# Substitutions in a minibinder against a phage gp6-like head-tail connector protein

The target is a phage gp6-like head-tail connector protein, or possibly one domain of it.

Target sequence: MTKEQRKAINLIRNYLNKDFTDEYILENFDLAIEQLIDNAKNISNKKTTGVKSMSEGNQSITFESGAEAWTITEDIKLLLPTPYARLF

Starting binder, 93 residues: QLSLEERFEELFESPDFRRRLEEKAKERGMSPEELFESILEAIVEVLEKRGVSEDAIFFEEDPGGESYINFDARSPDHEKRVAAAQELQEALQ

Structure prediction before any mutation:
Amino acid sequence: MTKEQRKAINLIRNYLNKDFTDEYILENFDLAIEQLIDNAKNISNKKTTGVKSMSEGNQSITFESGAEAWTITEDIKLLLPTPYARLF
Amino acid sequence: QLSLEERFEELFESPDFRRRLEEKAKERGMSPEELFESILEAIVEVLEKRGVSEDAIFFEEDPGGESYINFDARSPDHEKRVAAAQELQEALQ
Repeated sequence: MTKEQRKAINLIRNYLNKDFTDEYILENFDLAIEQLIDNAKNISNKKTTGVKSMSEGNQSITFESGAEAWTITEDIKLLLPTPYARLF
Repeated sequence: QLSLEERFEELFESPDFRRRLEEKAKERGMSPEELFESILEAIVEVLEKRGVSEDAIFFEEDPGGESYINFDARSPDHEKRVAAAQELQEALQ
């Protein structure tokens, strides 16, 4: 299990708000893990390329899911079940 | 077909639920009955505010005895269910 996978798994566990095992998340939510990692890489690439996106004119550029790396954004929520609420 | 209130009241049949309820009520300085009713009121209020049907939730108990509210993935409007779940967690803390 890679460092990026561990980080994605922890974010997913916290979002779902139930103490799922690492193995359960790996087996059942692999698409969300991949999307989280891909989003983080996309944000990193845009930040390292410098002035590219800001110089292209108006508000044609969206940092939707990639605006904040390592966050559970709307595209990732669609790959996951609804989070639980804890009673006790 | 049981109502939300009836399904919530069935949790009281679980010894683990009763024990955790009593422990939490003591921490908050209220009777278990007061806490039980306040939780039900919070659930109803959040569901009504977010437009989520009471039929869209289920109560679950894991092997460790912790109790959860699960939002049925078959219900319409994923965004509403997520918002309800997160707001409910905030209200129950």

The site centres on the target's C-terminal loop, L80 to F88, with Y15, N17, K18, D19, K77 and L78 alongside. All structures and binding outcomes here come from computation, not experiment. Each candidate is built on and compared with the reference, the best design so far.

## F to Y at position 59, E to F at 60, F to Y at 71

Binder F59 packs against target L87, E60 forms a salt bridge with target K18, and F71 touches target T82. The substitutions are predicted to weaken binding greatly. No reliable complex emerges, so contacts cannot explain the loss.

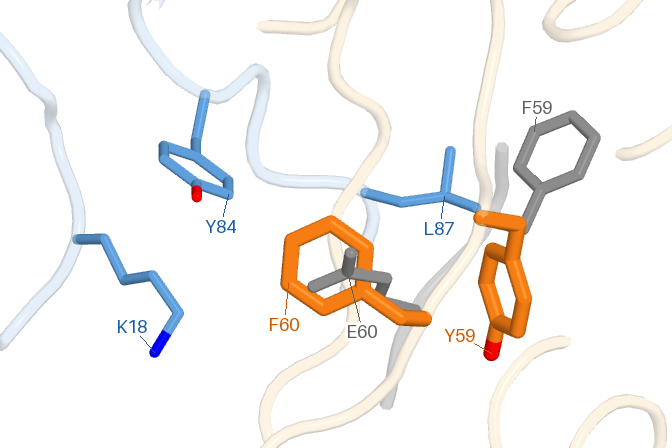
Substitutions at 59 and 60 (old side chains gray, new orange) near target K18, Y84 and L87 (blue). Each close-up shows one of several predicted models, with close polar atoms joined by dashes; the text goes by what most predictions agree on, which may be fewer bonds.

## E to M at position 60, V to T at 82, A to H at 85

Binder E60 pairs with target K18, V82 meets target Y15, T82 and P83, and binder A85 touches target P83. The target is expected to be bound far worse than by the reference. The binder's placement is uncertain, as is the cause.

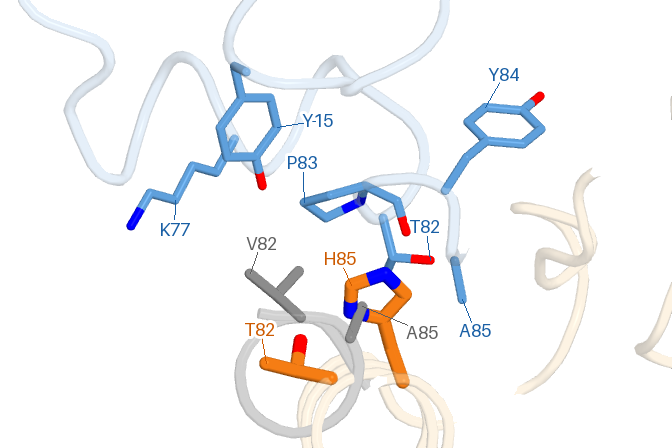
Substitutions at 82 and 85 near target Y15, T82 and P83.

## I to M at position 69, A to M at 85, Q to M at 89

Binder I69 contacts target A85 and L87, binder A85 touches target P83, and Q89 hydrogen-bonds to target N17 and the R86 backbone. Affinity is estimated to be higher, and this candidate becomes the reference.

Binder M85 spans target P83, Y84 and A85, M69 retains a backbone hydrogen bond to target A85, and M89 trades hydrogen bonds for packing. Elsewhere, binder D62 gains a salt bridge to target K18. Broader nonpolar coverage of the loop plausibly helps, though no substitution is isolated.

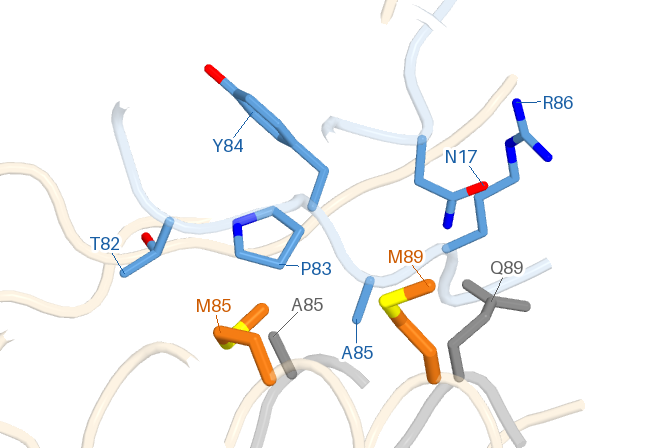
Methionine substitutions at 85 and 89 near target N17 and P83 to R86.

## E to D at position 60, E to F at 66, Y to W at 68

Binder E60 and E66 pair with target K18 and R86 respectively, while Y68 contacts both and target Y84. With these substitutions, the binder is modelled to bind far more loosely. No dependable structure results, but disturbed charge pairing may contribute.

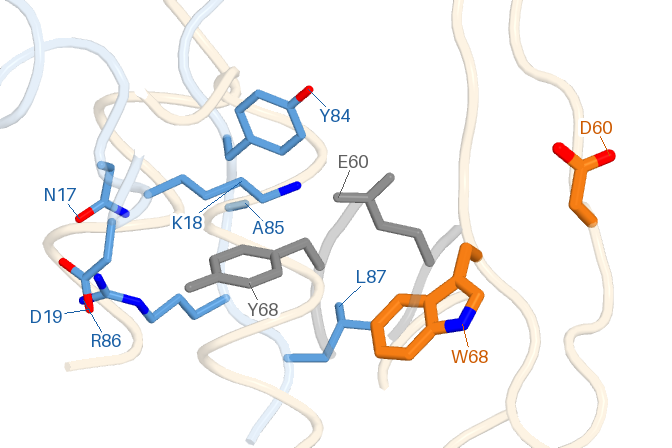
Substitutions at 60 and 68, overlaid on the reference pose, near target K18, Y84 and R86.

## L to V at position 21, E to V at 60, M to L at 69

Binder L21 touches target F88, E60 pairs with target K18, and M69 contacts target A85 and L87. The changes sharply weaken predicted binding. Without a trustworthy pose, their effects cannot be traced.

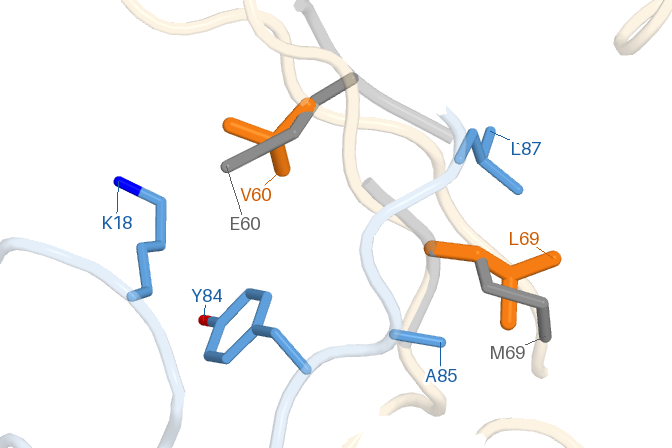
Substitutions at 60 and 69 near target K18, A85 and L87.

## H to A at position 78, L to K at 92

Binder H78 hydrogen-bonds to the target backbone at K77 and L80, while L92 grazes target A85 to L87. Predicted binding falls far below that of the reference. The complex is unresolved, although alanine's inability to make those hydrogen bonds may matter.

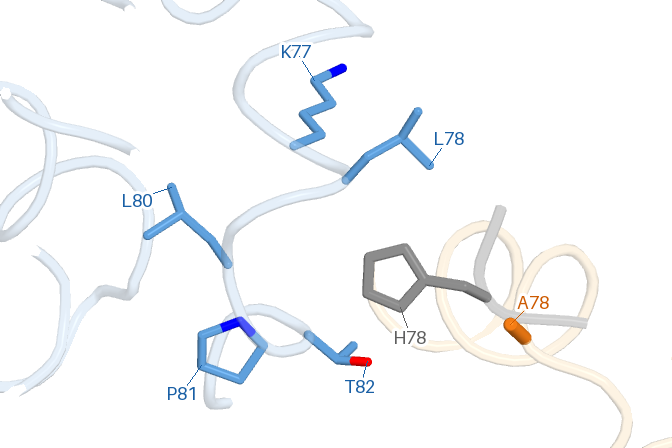
H to A at position 78 near target K77, L78 and L80.

## F to Q at position 59, L to N at 92

Binder F59 rests on target L87, which binder L92 only brushes. Estimated affinity is much lower than the reference's. No credible pose emerges, but polar amides may be poor neighbours for that leucine.

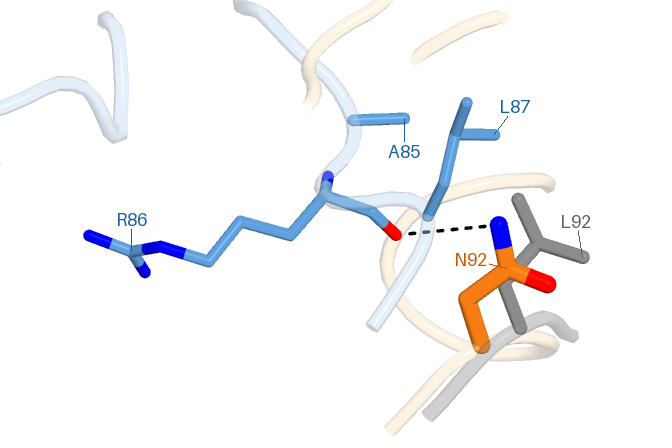
L to N at position 92 near target A85, R86 and L87.

## L to P at position 11, M to D at 69, L to E at 88

Binder M69 contacts target L87 and A85, which binder L11 and L88 respectively skim. This candidate is predicted to bind much more loosely. Its placement is unreliable; proline may disrupt the first helix, and carboxylates may suit these nonpolar partners poorly.

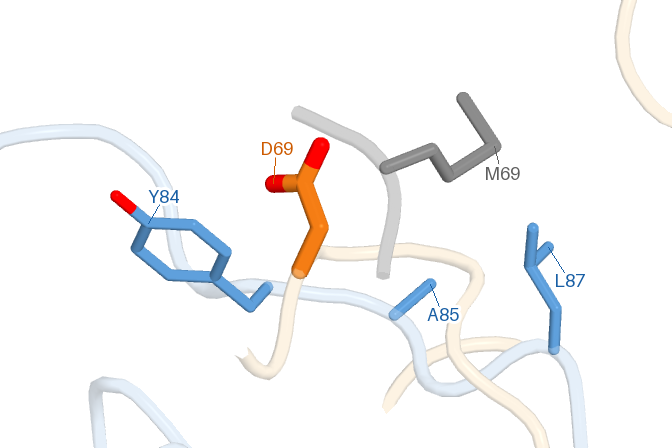
M to D at position 69, overlaid on the reference pose, near target A85 and L87.

## F to W at position 71, Q to V at 86

Binder F71 lightly touches target T82, as Q86 does target Y15, K77 and P83. The pair greatly weakens computed binding. No reliable complex results, and such marginal contacts do not explain why.

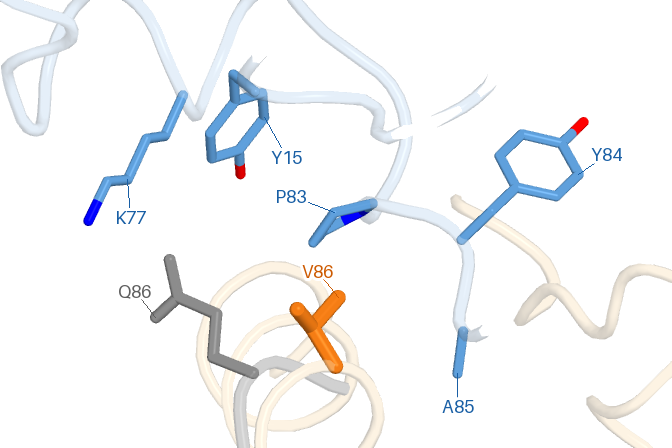
Q to V at position 86, overlaid on the reference pose, near target Y15, K77 and P83.

## E to N at position 60, R to W at 74, M to F at 89

Binder E60 pairs with target K18, R74 grazes target L80, and M89 lies against target N17, P83 and A85. The target is expected to be held far less well than by the reference. An uncertain pose leaves the reason open.

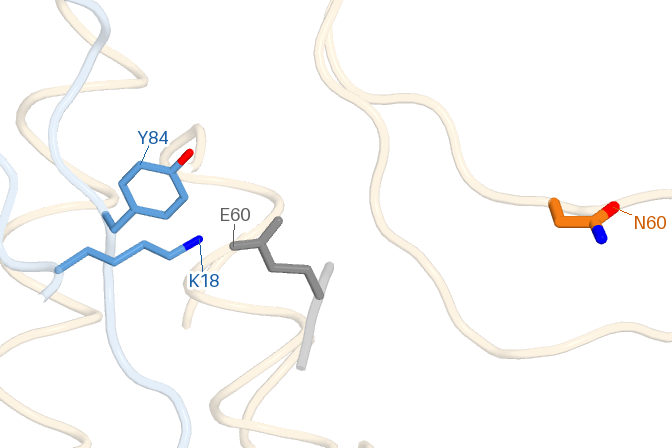
E to N at position 60, overlaid on the reference pose, near target K18 and Y84.

## F to L at position 17, M to T at 69, N to W at 70

Binder F17 meets target F88, M69 contacts target A85 and L87, and N70 hydrogen-bonds to target T82. Affinity is estimated to be far below the reference's. Binder L17 and T69 scarcely reach the target, and W70 touches target Y84 without the T82 bonds. Lost packing and hydrogen bonding probably combine.

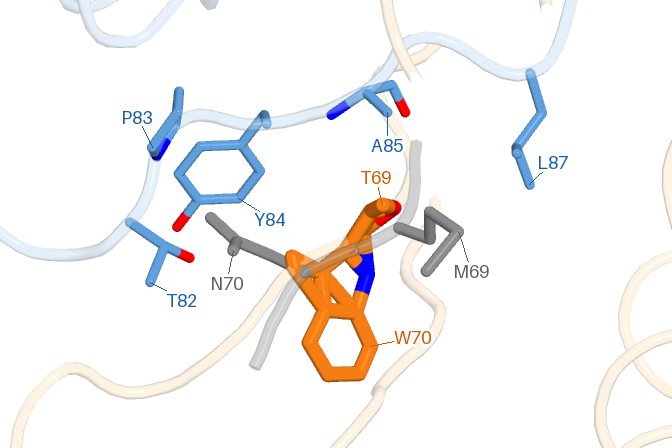
Substitutions at 69 and 70 near target T82, Y84 and A85.

## Q to S at position 1, M to L at 85

Binder Q1 has no stable target contact, whereas M85 covers target P83 to A85. So altered, the binder is modelled to bind far more loosely. Binder L85 touches only target T82 and P83, and binder D62 loses its salt bridge. Since S1 also lacks stable contact, leucine's shorter reach is the likelier cause.

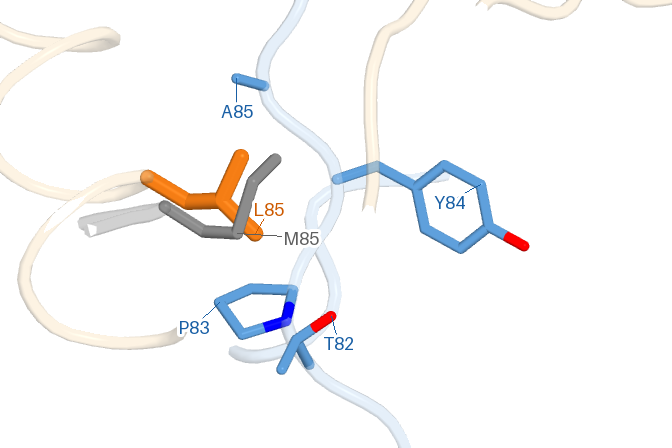
M to L at position 85 near target T82 to A85.

## F to N at position 59, E to D at 60, M to F at 85

Binder F59 contacts target L87, E60 pairs with target K18, and M85 covers target P83 to A85. These substitutions are predicted to weaken binding severely. No dependable pose shows why.

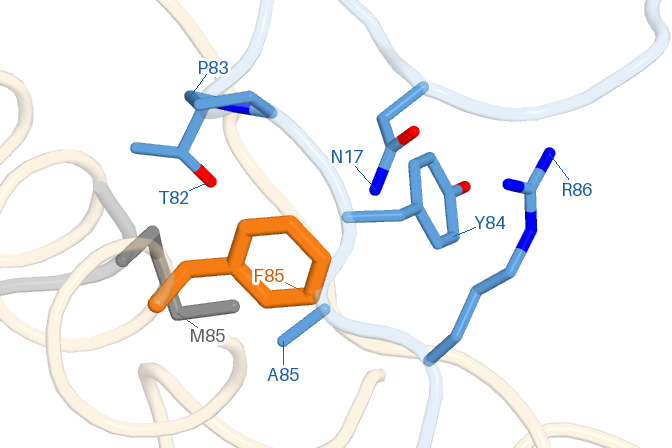
M to F at position 85, overlaid on the reference pose, near target P83 to A85.

## E to I at position 60, E to Q at 66, Q to N at 86

Binder E60 and E66 pair with target K18 and R86, while Q86 skims target Y15, K77 and P83. The target is expected to be bound worse than by the reference. The new residues make only faint contact, and the salt bridges from binder positions 60, 62 and 66 disappear, which probably explains the decline.

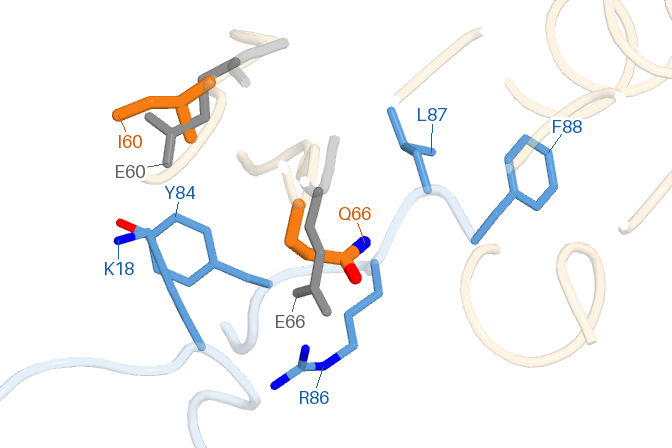
Substitutions at 60 and 66 near target K18 and R86.

## R to I at position 20, F to W at 59, E to Y at 66

Binder R20 grazes target F88, F59 contacts target L87, and E66 pairs with target R86. Estimated affinity is far lower than the reference's. Each replacement packs against the same partner, but binder positions 62 and 66 lose their salt bridges. Added packing apparently fails to compensate.

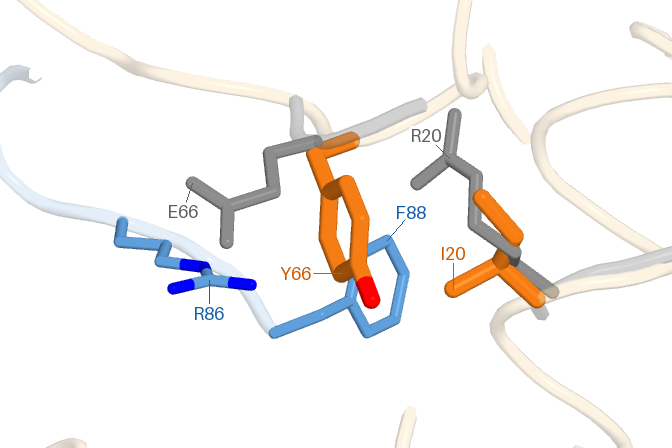
Substitutions at 20 and 66 near target R86 and F88.

## Q to F at position 86, M to Q at 89

Binder Q86 skims target Y15, K77 and P83, while M89 lies against target N17, P83 and A85. With both substitutions, the binder is predicted to bind more tightly and becomes the reference. Binder F86 packs against target Y15, and the restored Q89 again hydrogen-bonds to target N17 and the R86 backbone. Aromatic packing, polar bonding or both may be responsible.

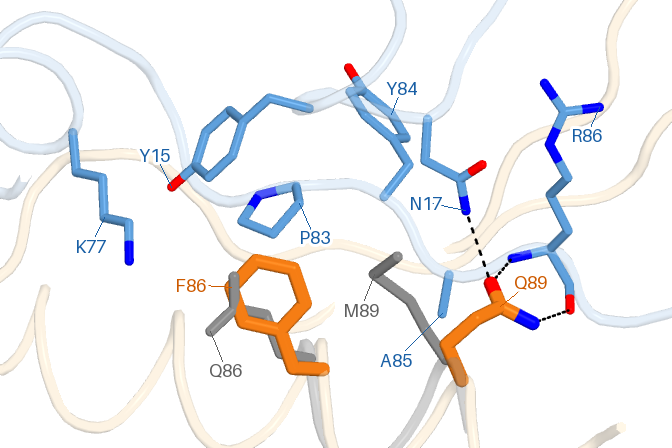
Substitutions at 86 and 89 near target Y15, N17 and R86.

## Final design and target preferences

The last candidate is the best overall, with predicted binding far better than the start's. It carries I to M at position 69, A to M at position 85 and Q to F at position 86.

Final sequence: QLSLEERFEELFESPDFRRRLEEKAKERGMSPEELFESILEAIVEVLEKRGVSEDAIFFEEDPGGESYMNFDARSPDHEKRVAAMFELQEALQ

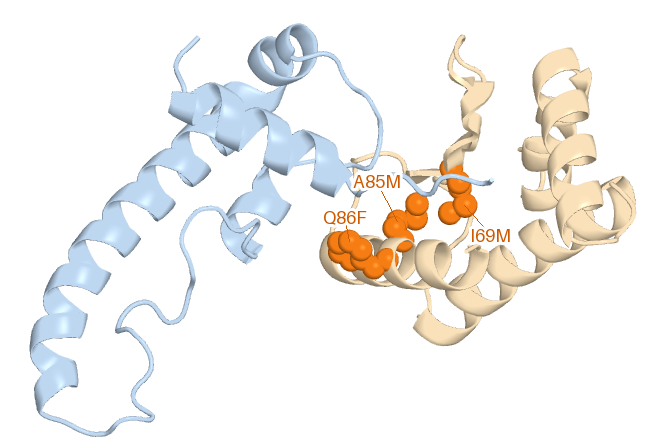
The final complex, with the target pale blue, the binder pale orange and side chains differing from the start as orange spheres.

The predictions favor a binder strand that pairs with the target's C-terminal backbone through positions 67 and 69. Nonpolar binder residues surround the target's tail: F8, F59 and L92 at target L87, and F17, L21, L35 and I39 at target F88. On the binder's last helix, they favor long, flexible M85, and aromatic F86 together with polar Q89.

The preferred design also keeps acidic E60, D62 and E66 facing target K18 and R86, with N70 and H78 supplying hydrogen bonds. The predictions argue against removing those charges, placing polar groups around target L87, or shortening binder M85. Because substitutions come in groups, these preferences for individual positions remain inferences.